# Side-chain requirements for binding a Cetobacterium flavodoxin-like protein

A protein surface that mixes hydrocarbon, charged groups and exposed backbone poses a difficult chemical problem: a binder must cover the nonpolar parts while compensating the polar groups it separates from water. The flavodoxin-like fold domain-containing protein from Cetobacterium presents such a site, spread across helices, a strand and adjoining loops. Here it is paired with a 91-residue minibinder. All structures and outcomes described are computed predictions, and none has been checked by experiment.

Target sequence: MEILVIATHPNIKESRVNKVWIETLKKENNVTVRFLDEIYREDKKINVEKEKDFLEKSERVVFQFPFYWYSMPALMREYFDSVLQFGWAYGPKGDALKGKEFLVALSVGAPEYSYMGGSYNNFTITELLRPLEATANAVQMTYLPYFALFDIPRLSDEEIEESAKKYIKHINNEDINHRKFLERLKKENQESSFIDL

Starting binder sequence: SKFEGMSEQDVDPADFFRDMLRQLISKMDEKAKELGLNPSKLSEVIAYMEEIMKELLEDEVYRKLLDNFFFSEDDLDFLIELAALYYLKKQ

Backbone model:
Amino acid sequence: MEILVIATHPNIKESRVNKVWIETLKKENNVTVRFLDEIYREDKKINVEKEKDFLEKSERVVFQFPFYWYSMPALMREYFDSVLQFGWAYGPKGDALKGKEFLVALSVGAPEYSYMGGSYNNFTITELLRPLEATANAVQMTYLPYFALFDIPRLSDEEIEESAKKYIKHINNEDINHRKFLERLKKENQESSFIDL
Amino acid sequence: SKFEGMSEQDVDPADFFRDMLRQLISKMDEKAKELGLNPSKLSEVIAYMEEIMKELLEDEVYRKLLDNFFFSEDDLDFLIELAALYYLKKQ
Repeated sequence: MEILVIATHPNIKESRVNKVWIETLKKENNVTVRFLDEIYREDKKINVEKEKDFLEKSERVVFQFPFYWYSMPALMREYFDSVLQFGWAYGPKGDALKGKEFLVALSVGAPEYSYMGGSYNNFTITELLRPLEATANAVQMTYLPYFALFDIPRLSDEEIEESAKKYIKHINNEDINHRKFLERLKKENQESSFIDL
Repeated sequence: SKFEGMSEQDVDPADFFRDMLRQLISKMDEKAKELGLNPSKLSEVIAYMEEIMKELLEDEVYRKLLDNFFFSEDDLDFLIELAALYYLKKQ
């Protein structure tokens, strides 16, 4: 499975998590990393045709960013605005991304429990990611369960290293595409006289 | 539920979906015994399993996990049909 990671971080030098995650991802043979802040450091002009080419070659696209102000950093917003073009990603003949997988990977400063009704942030991560789910649907991609690392200021270097292993395991997991998983179960039921659930 | 108290990221989606299938099948078997039924048509089993799904989703843990896994109504219909196929094959 060919995985493309589109990563942003506005404070490249200050993020332990971003550094560890990027280094770990680059060791994976099936993972291509586009760290936008590094690639487009000088003028922030995204090369749309080049980014489209990377997207077309991938089966699963991971959008990795720090969760700032309940959303993505400005450069990730610019990527979506400029790359997901009418007539390519959506609209008439706009099926270039159809059936590709869409996964959000977050680094989060606050603890996980702060993202629930009645807590400090009052909304779940799932609720706050609805605009991205809508984006995936609009471009006919399959929206997958997110990955998130919480409570980062309290984490040791060892916990951050362990998070990278969990991250790699999550993005390589074929069963997080729930429809494909259920379709496989249906095929197994049709082909077998004995089914153990 | 066996998922109570777990972080949503610690729940394997495959385990969750298998558990939902098992619950639908088990509760269908219980309903059939209680009502003296022996349904043999897929559409009939699906109709009962739709009722059972509504009851299962009264459990907040299942609702939260389904929401986190981005389950559409079409996906729920697929899950119910799959459970019905498993049930009928077991018969």

Each variant is compared with the parent sequence, meaning the best design up to that point. Substitutions are always in the binder, and every residue numbered above 91 belongs to the target.

## Helix 4 and the N-terminal loop

The substitution D75→S shortens a helix 4 aspartate that lies against target H178, hydrogen-bonds to it and forms a salt bridge with R179. If serine is engineered into this position, the target is predicted to find the binder a looser partner. The variant cannot be placed reliably on the target, so its contacts are unknown. A short, neutral side chain cannot keep the salt bridge, which may account for the loss.

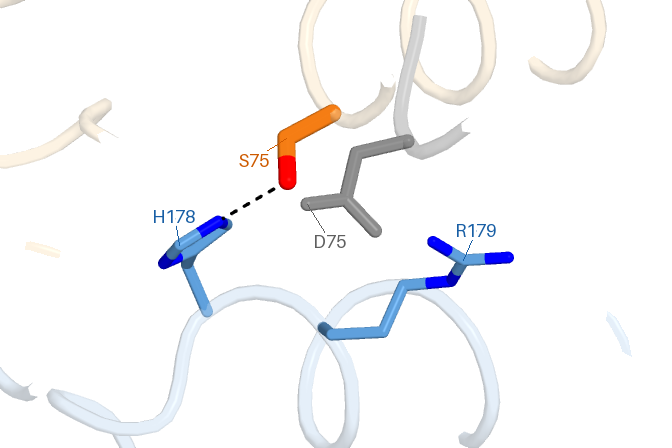
D75→S beside target H178 and R179, with the old side chain in gray, the new one in orange and target residues in blue. These views use one predicted model apiece and draw its polar contacts as dashes; the discussion ignores those that don't recur across predictions.

Further along helix 4, Y86→K replaces a tyrosine that rests against target N189, I195 and L197 and hydrogen-bonds to the backbone of L185. Swap in lysine and the design ends up a far weaker binder in the prediction. No dependable bound arrangement emerges. A flexible, charged chain is probably a poor replacement for a broad ring beside the target's hydrophobic C-terminal residues.

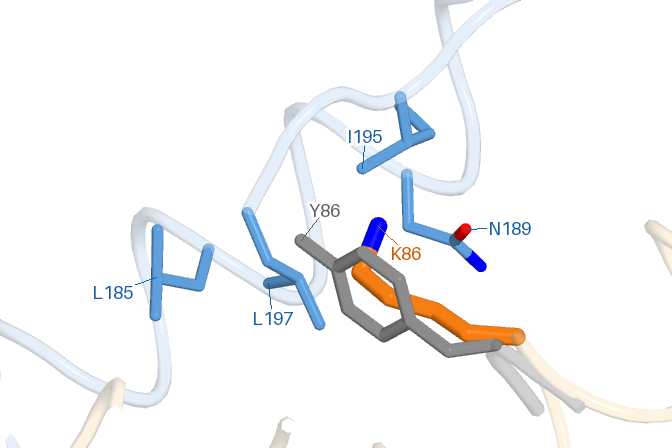
Y86→K, laid onto the earlier design's pose, with target L185, N189, I195 and L197.

In the N-terminal loop, Q9 touches target A148 and hydrogen-bonds to its backbone. Q9→M is expected to leave affinity for the target essentially intact. Methionine gives up the hydrogen bond but lies along Y146, F147 and A148, while binder K89 loses touch with S193. Wider nonpolar contact plausibly offsets the lost polar interaction, and the parent sequence keeps glutamine.

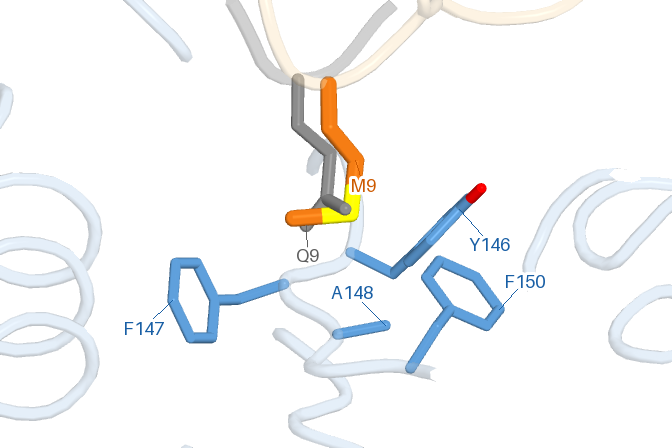
Q9→M with target Y146, F147, A148 and F150.

K89→H alters a helix 4 lysine that hydrogen-bonds to the backbone of target N189 and S192 and lies against N189 and S193. In this mutant, predicted target binding is greatly diminished. Its position on the target is uncertain, but histidine, being shorter and mostly neutral, probably cannot reach and satisfy the backbone carbonyls as lysine does.

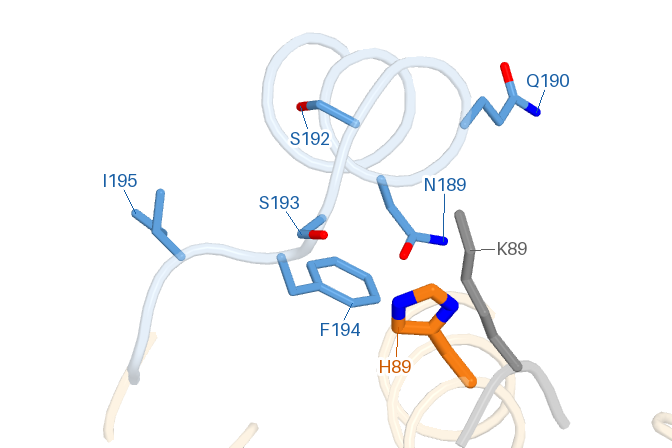
K89→H with target N189, Q190, S192, S193, F194 and I195.

K89→R presents a guanidinium group to the same target residues. If arginine is built into the binder, the target is expected to find it a looser partner. The backbone hydrogen bonds and the contact with N189 persist, but the S193 contact disappears, as does that between binder L85 and target K186. The bulkier group may disturb the local fit, suggesting that positive charge alone is insufficient.

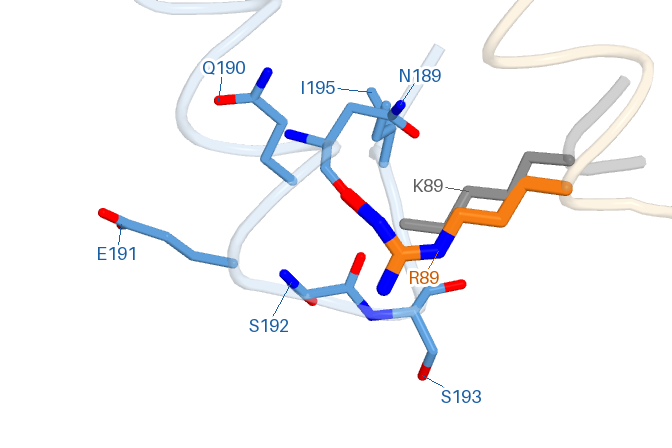
K89→R with target N189 through S193 and I195.

K89→E reverses the charge facing the backbone of N189 and S192. Swap in glutamate and the modelled binder ends up far weaker. The complex is too uncertain to yield contacts. A carboxylate cannot donate hydrogen bonds, however, and would probably be repelled by carbonyl oxygens.

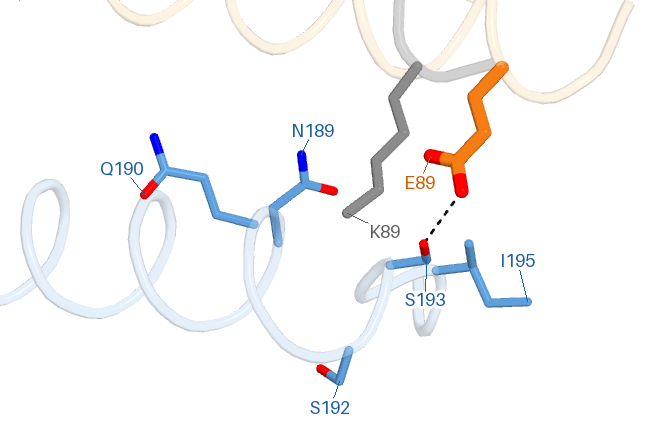
K89→E with target N189, Q190, S192, S193 and I195.

K89→V puts a short, branched hydrocarbon in place of the same lysine. This substitution is expected to lower affinity sharply. No trustworthy placement results, and valine presumably lacks both the reach and the donor group needed here. The starting design remains the parent sequence.

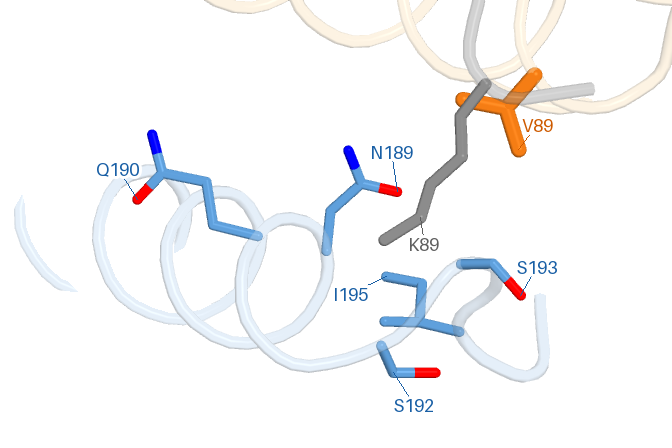
K89→V with target N189, Q190, S192, S193 and I195.

## The surface around target H178

F71→L changes a binder loop residue whose ring contacts target H178 and L182. In the leucine mutant, computed target binding is roughly preserved. Leucine still meets H178 but no longer reaches L182, suggesting that neither this contact nor an aromatic ring is essential at position 71. The substitution is not carried forward.

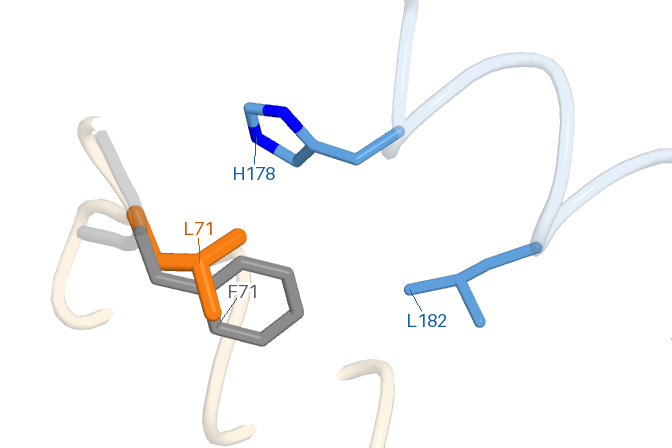
F71→L with target H178 and L182.

D75→T returns to the aspartate that hydrogen-bonds to H178 and pairs with R179. If threonine is introduced, the target is predicted to hold the binder more loosely. The bound geometry is unresolved. Serine and threonine both offer a hydroxyl without a charge, so their shared outcome points to the carboxylate as the useful feature.

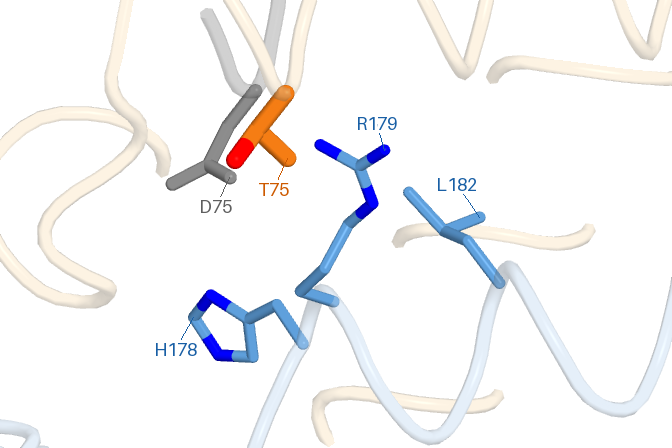
D75→T with target H178, R179 and L182.

On helix 1, F17→M replaces a ring that sits against target H178 and F181. Swap in methionine and the design ends up a stronger predicted binder. M17 keeps these contacts and adds L182, probably because a flexible thioether chain follows the helix surface better than a rigid ring. Elsewhere, binder F70 gains contact with Y146, and binder Y86 loses its hydrogen bond to L185. This variant becomes the parent sequence.

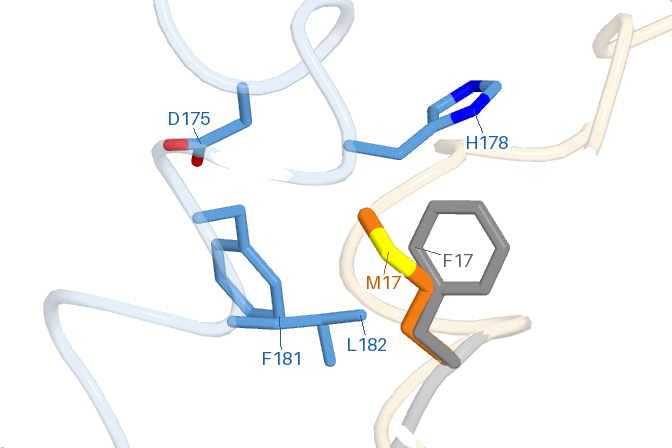
F17→M with target D175, H178, F181 and L182.

## The helix 4 tyrosine and the end of helix 3

Y86→F removes the hydroxyl from a tyrosine that now simply rests against target N189, I195 and L197. The substitution is expected to leave affinity about where it is. Phenylalanine retains these neighbours and adds L185, which binder L82 ceases to touch. Taken with the lysine variant, this suggests that the ring matters more than the hydroxyl. The parent sequence retains tyrosine.

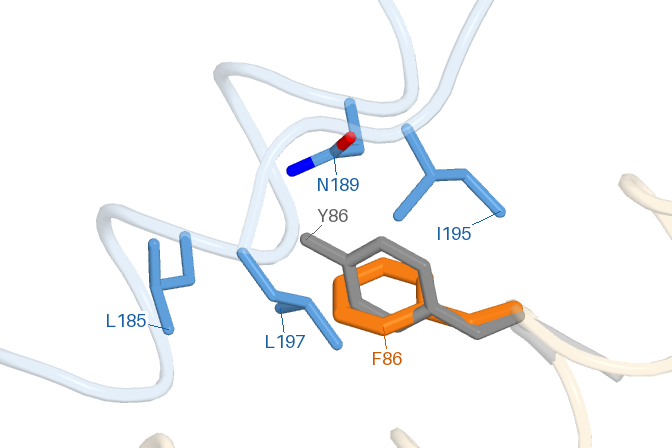
Y86→F with target L185, N189, I195 and L197.

On helix 3, D67→E lengthens an acidic side chain that forms a salt bridge with target R130. In this mutant, predicted target binding is approximately preserved. Yet the bridge is lost, glutamate approaches the similarly charged E127, and binder F70 parts from Y146. These contacts do not explain the neutral outcome, although the bridge may simply contribute little. Aspartate stays.

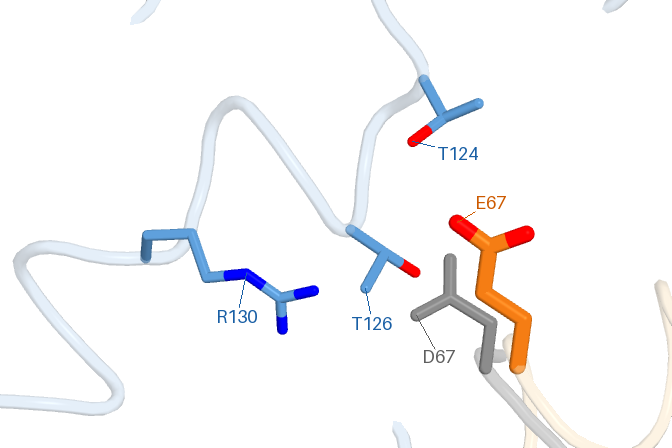
D67→E with target T124, T126 and R130.

N68→Y places a large aromatic residue where asparagine hydrogen-bonds to target T126. If tyrosine is engineered in, the target is predicted to find the binder a far tighter partner. Y68 leaves T126 to lie against P145 and Y146 and hydrogen-bond to the Y146 backbone. Covering nonpolar surface while satisfying a backbone group is a likely source of the gain. Other contacts shift too: binder S7 gains a hydrogen bond to E112, P13 meets D175, and F70 exchanges Y146 for L144. The substitution joins F17→M in the parent sequence.

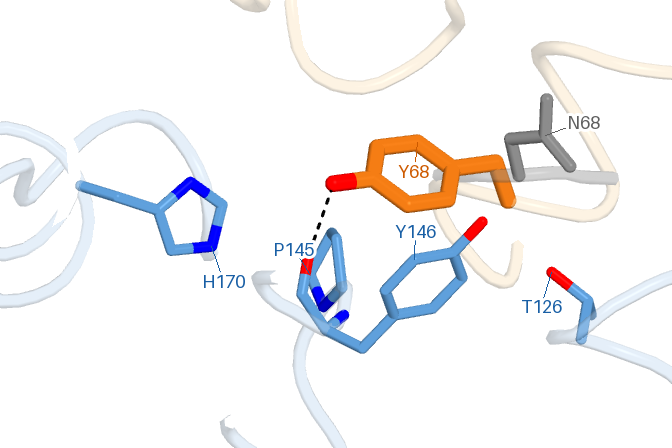
N68→Y with target T126, P145, Y146 and H170.

In the adjoining loop, F70→V shrinks a side chain that touches target T126, E133, Y143, L144 and P145. Swap in valine and the binder ends up stronger in the prediction. Its side chain meets only Y143 and P145, but its backbone now hydrogen-bonds to H178. The backbone of binder D74 also bonds to R179, and L85 contacts K186, while A14 loses contact with D175. The smaller residue may let the loop and helix 4 settle more favorably against the target. Valine is carried forward.

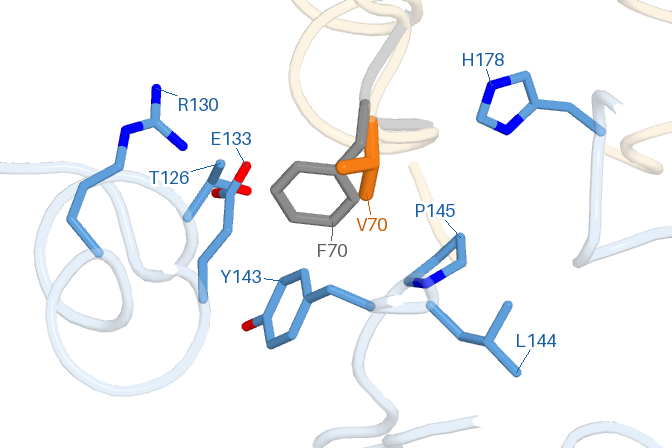
F70→V with target T126, R130, E133, Y143, L144, P145 and H178.

F69→I changes the neighbouring phenylalanine, whose ring lies against target P145 and whose backbone hydrogen-bonds to H178. Isoleucine here is expected to lower affinity for the target. The backbone bond survives, but the P145 contact is lost. Among other shifts, binder F71 reaches L182 and E8 hydrogen-bonds to Y146, apparently without compensating. Aromatic rings associate well with proline, so losing that pairing is a plausible cause. Phenylalanine is retained.

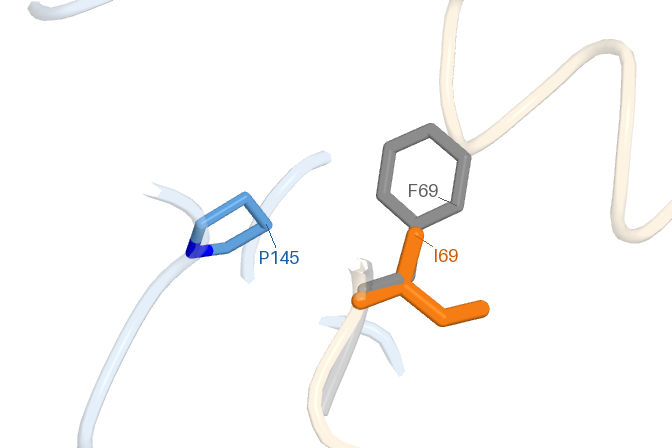
F69→I with target P145.

## The interface as a whole

The best design overall carries F17→M/N68→Y/F70→V. It is predicted to bind far better than the starting design, and its interface is modelled with confidence.

Final binder sequence: SKFEGMSEQDVDPADFMRDMLRQLISKMDEKAKELGLNPSKLSEVIAYMEEIMKELLEDEVYRKLLDYFVFSEDDLDFLIELAALYYLKKQ

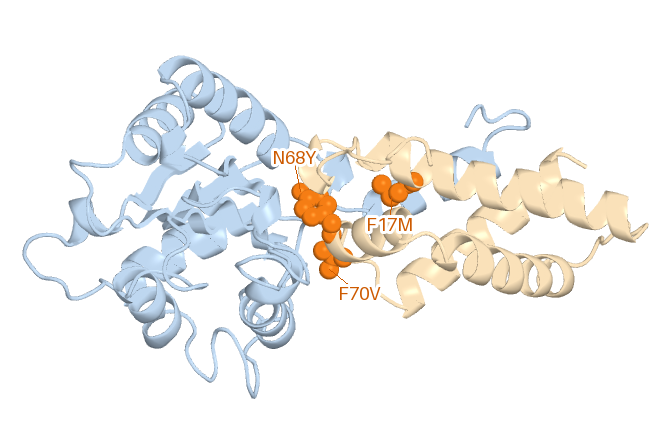
The final complex, with the target in pale blue, the binder in pale orange and the side chains that differ from the start as orange spheres.

Around target P145 and Y146, the predictions favor aromatic residues at binder positions 68 and 69: a tyrosine that can also bond to the backbone, and a phenylalanine against the proline. Position 70 does better with compact valine than with phenylalanine, even though the larger residue touches more of the target. Along the target helix bearing H178, they favor flexible, hydrophobic methionine at 17 and aspartate at 75, facing R179. Near the target's C-terminus, they favor an aromatic ring at 86, with or without a hydroxyl, and lysine at 89 to donate hydrogen bonds to the backbone.

Methionine at 9, glutamate at 67 and leucine at 71 are each tolerated without predicted benefit. The changes to avoid, on these predictions, are a small neutral hydroxyl residue at 75, isoleucine at 69, lysine at 86, and any of the replacements tried at 89, where even arginine falls short of lysine.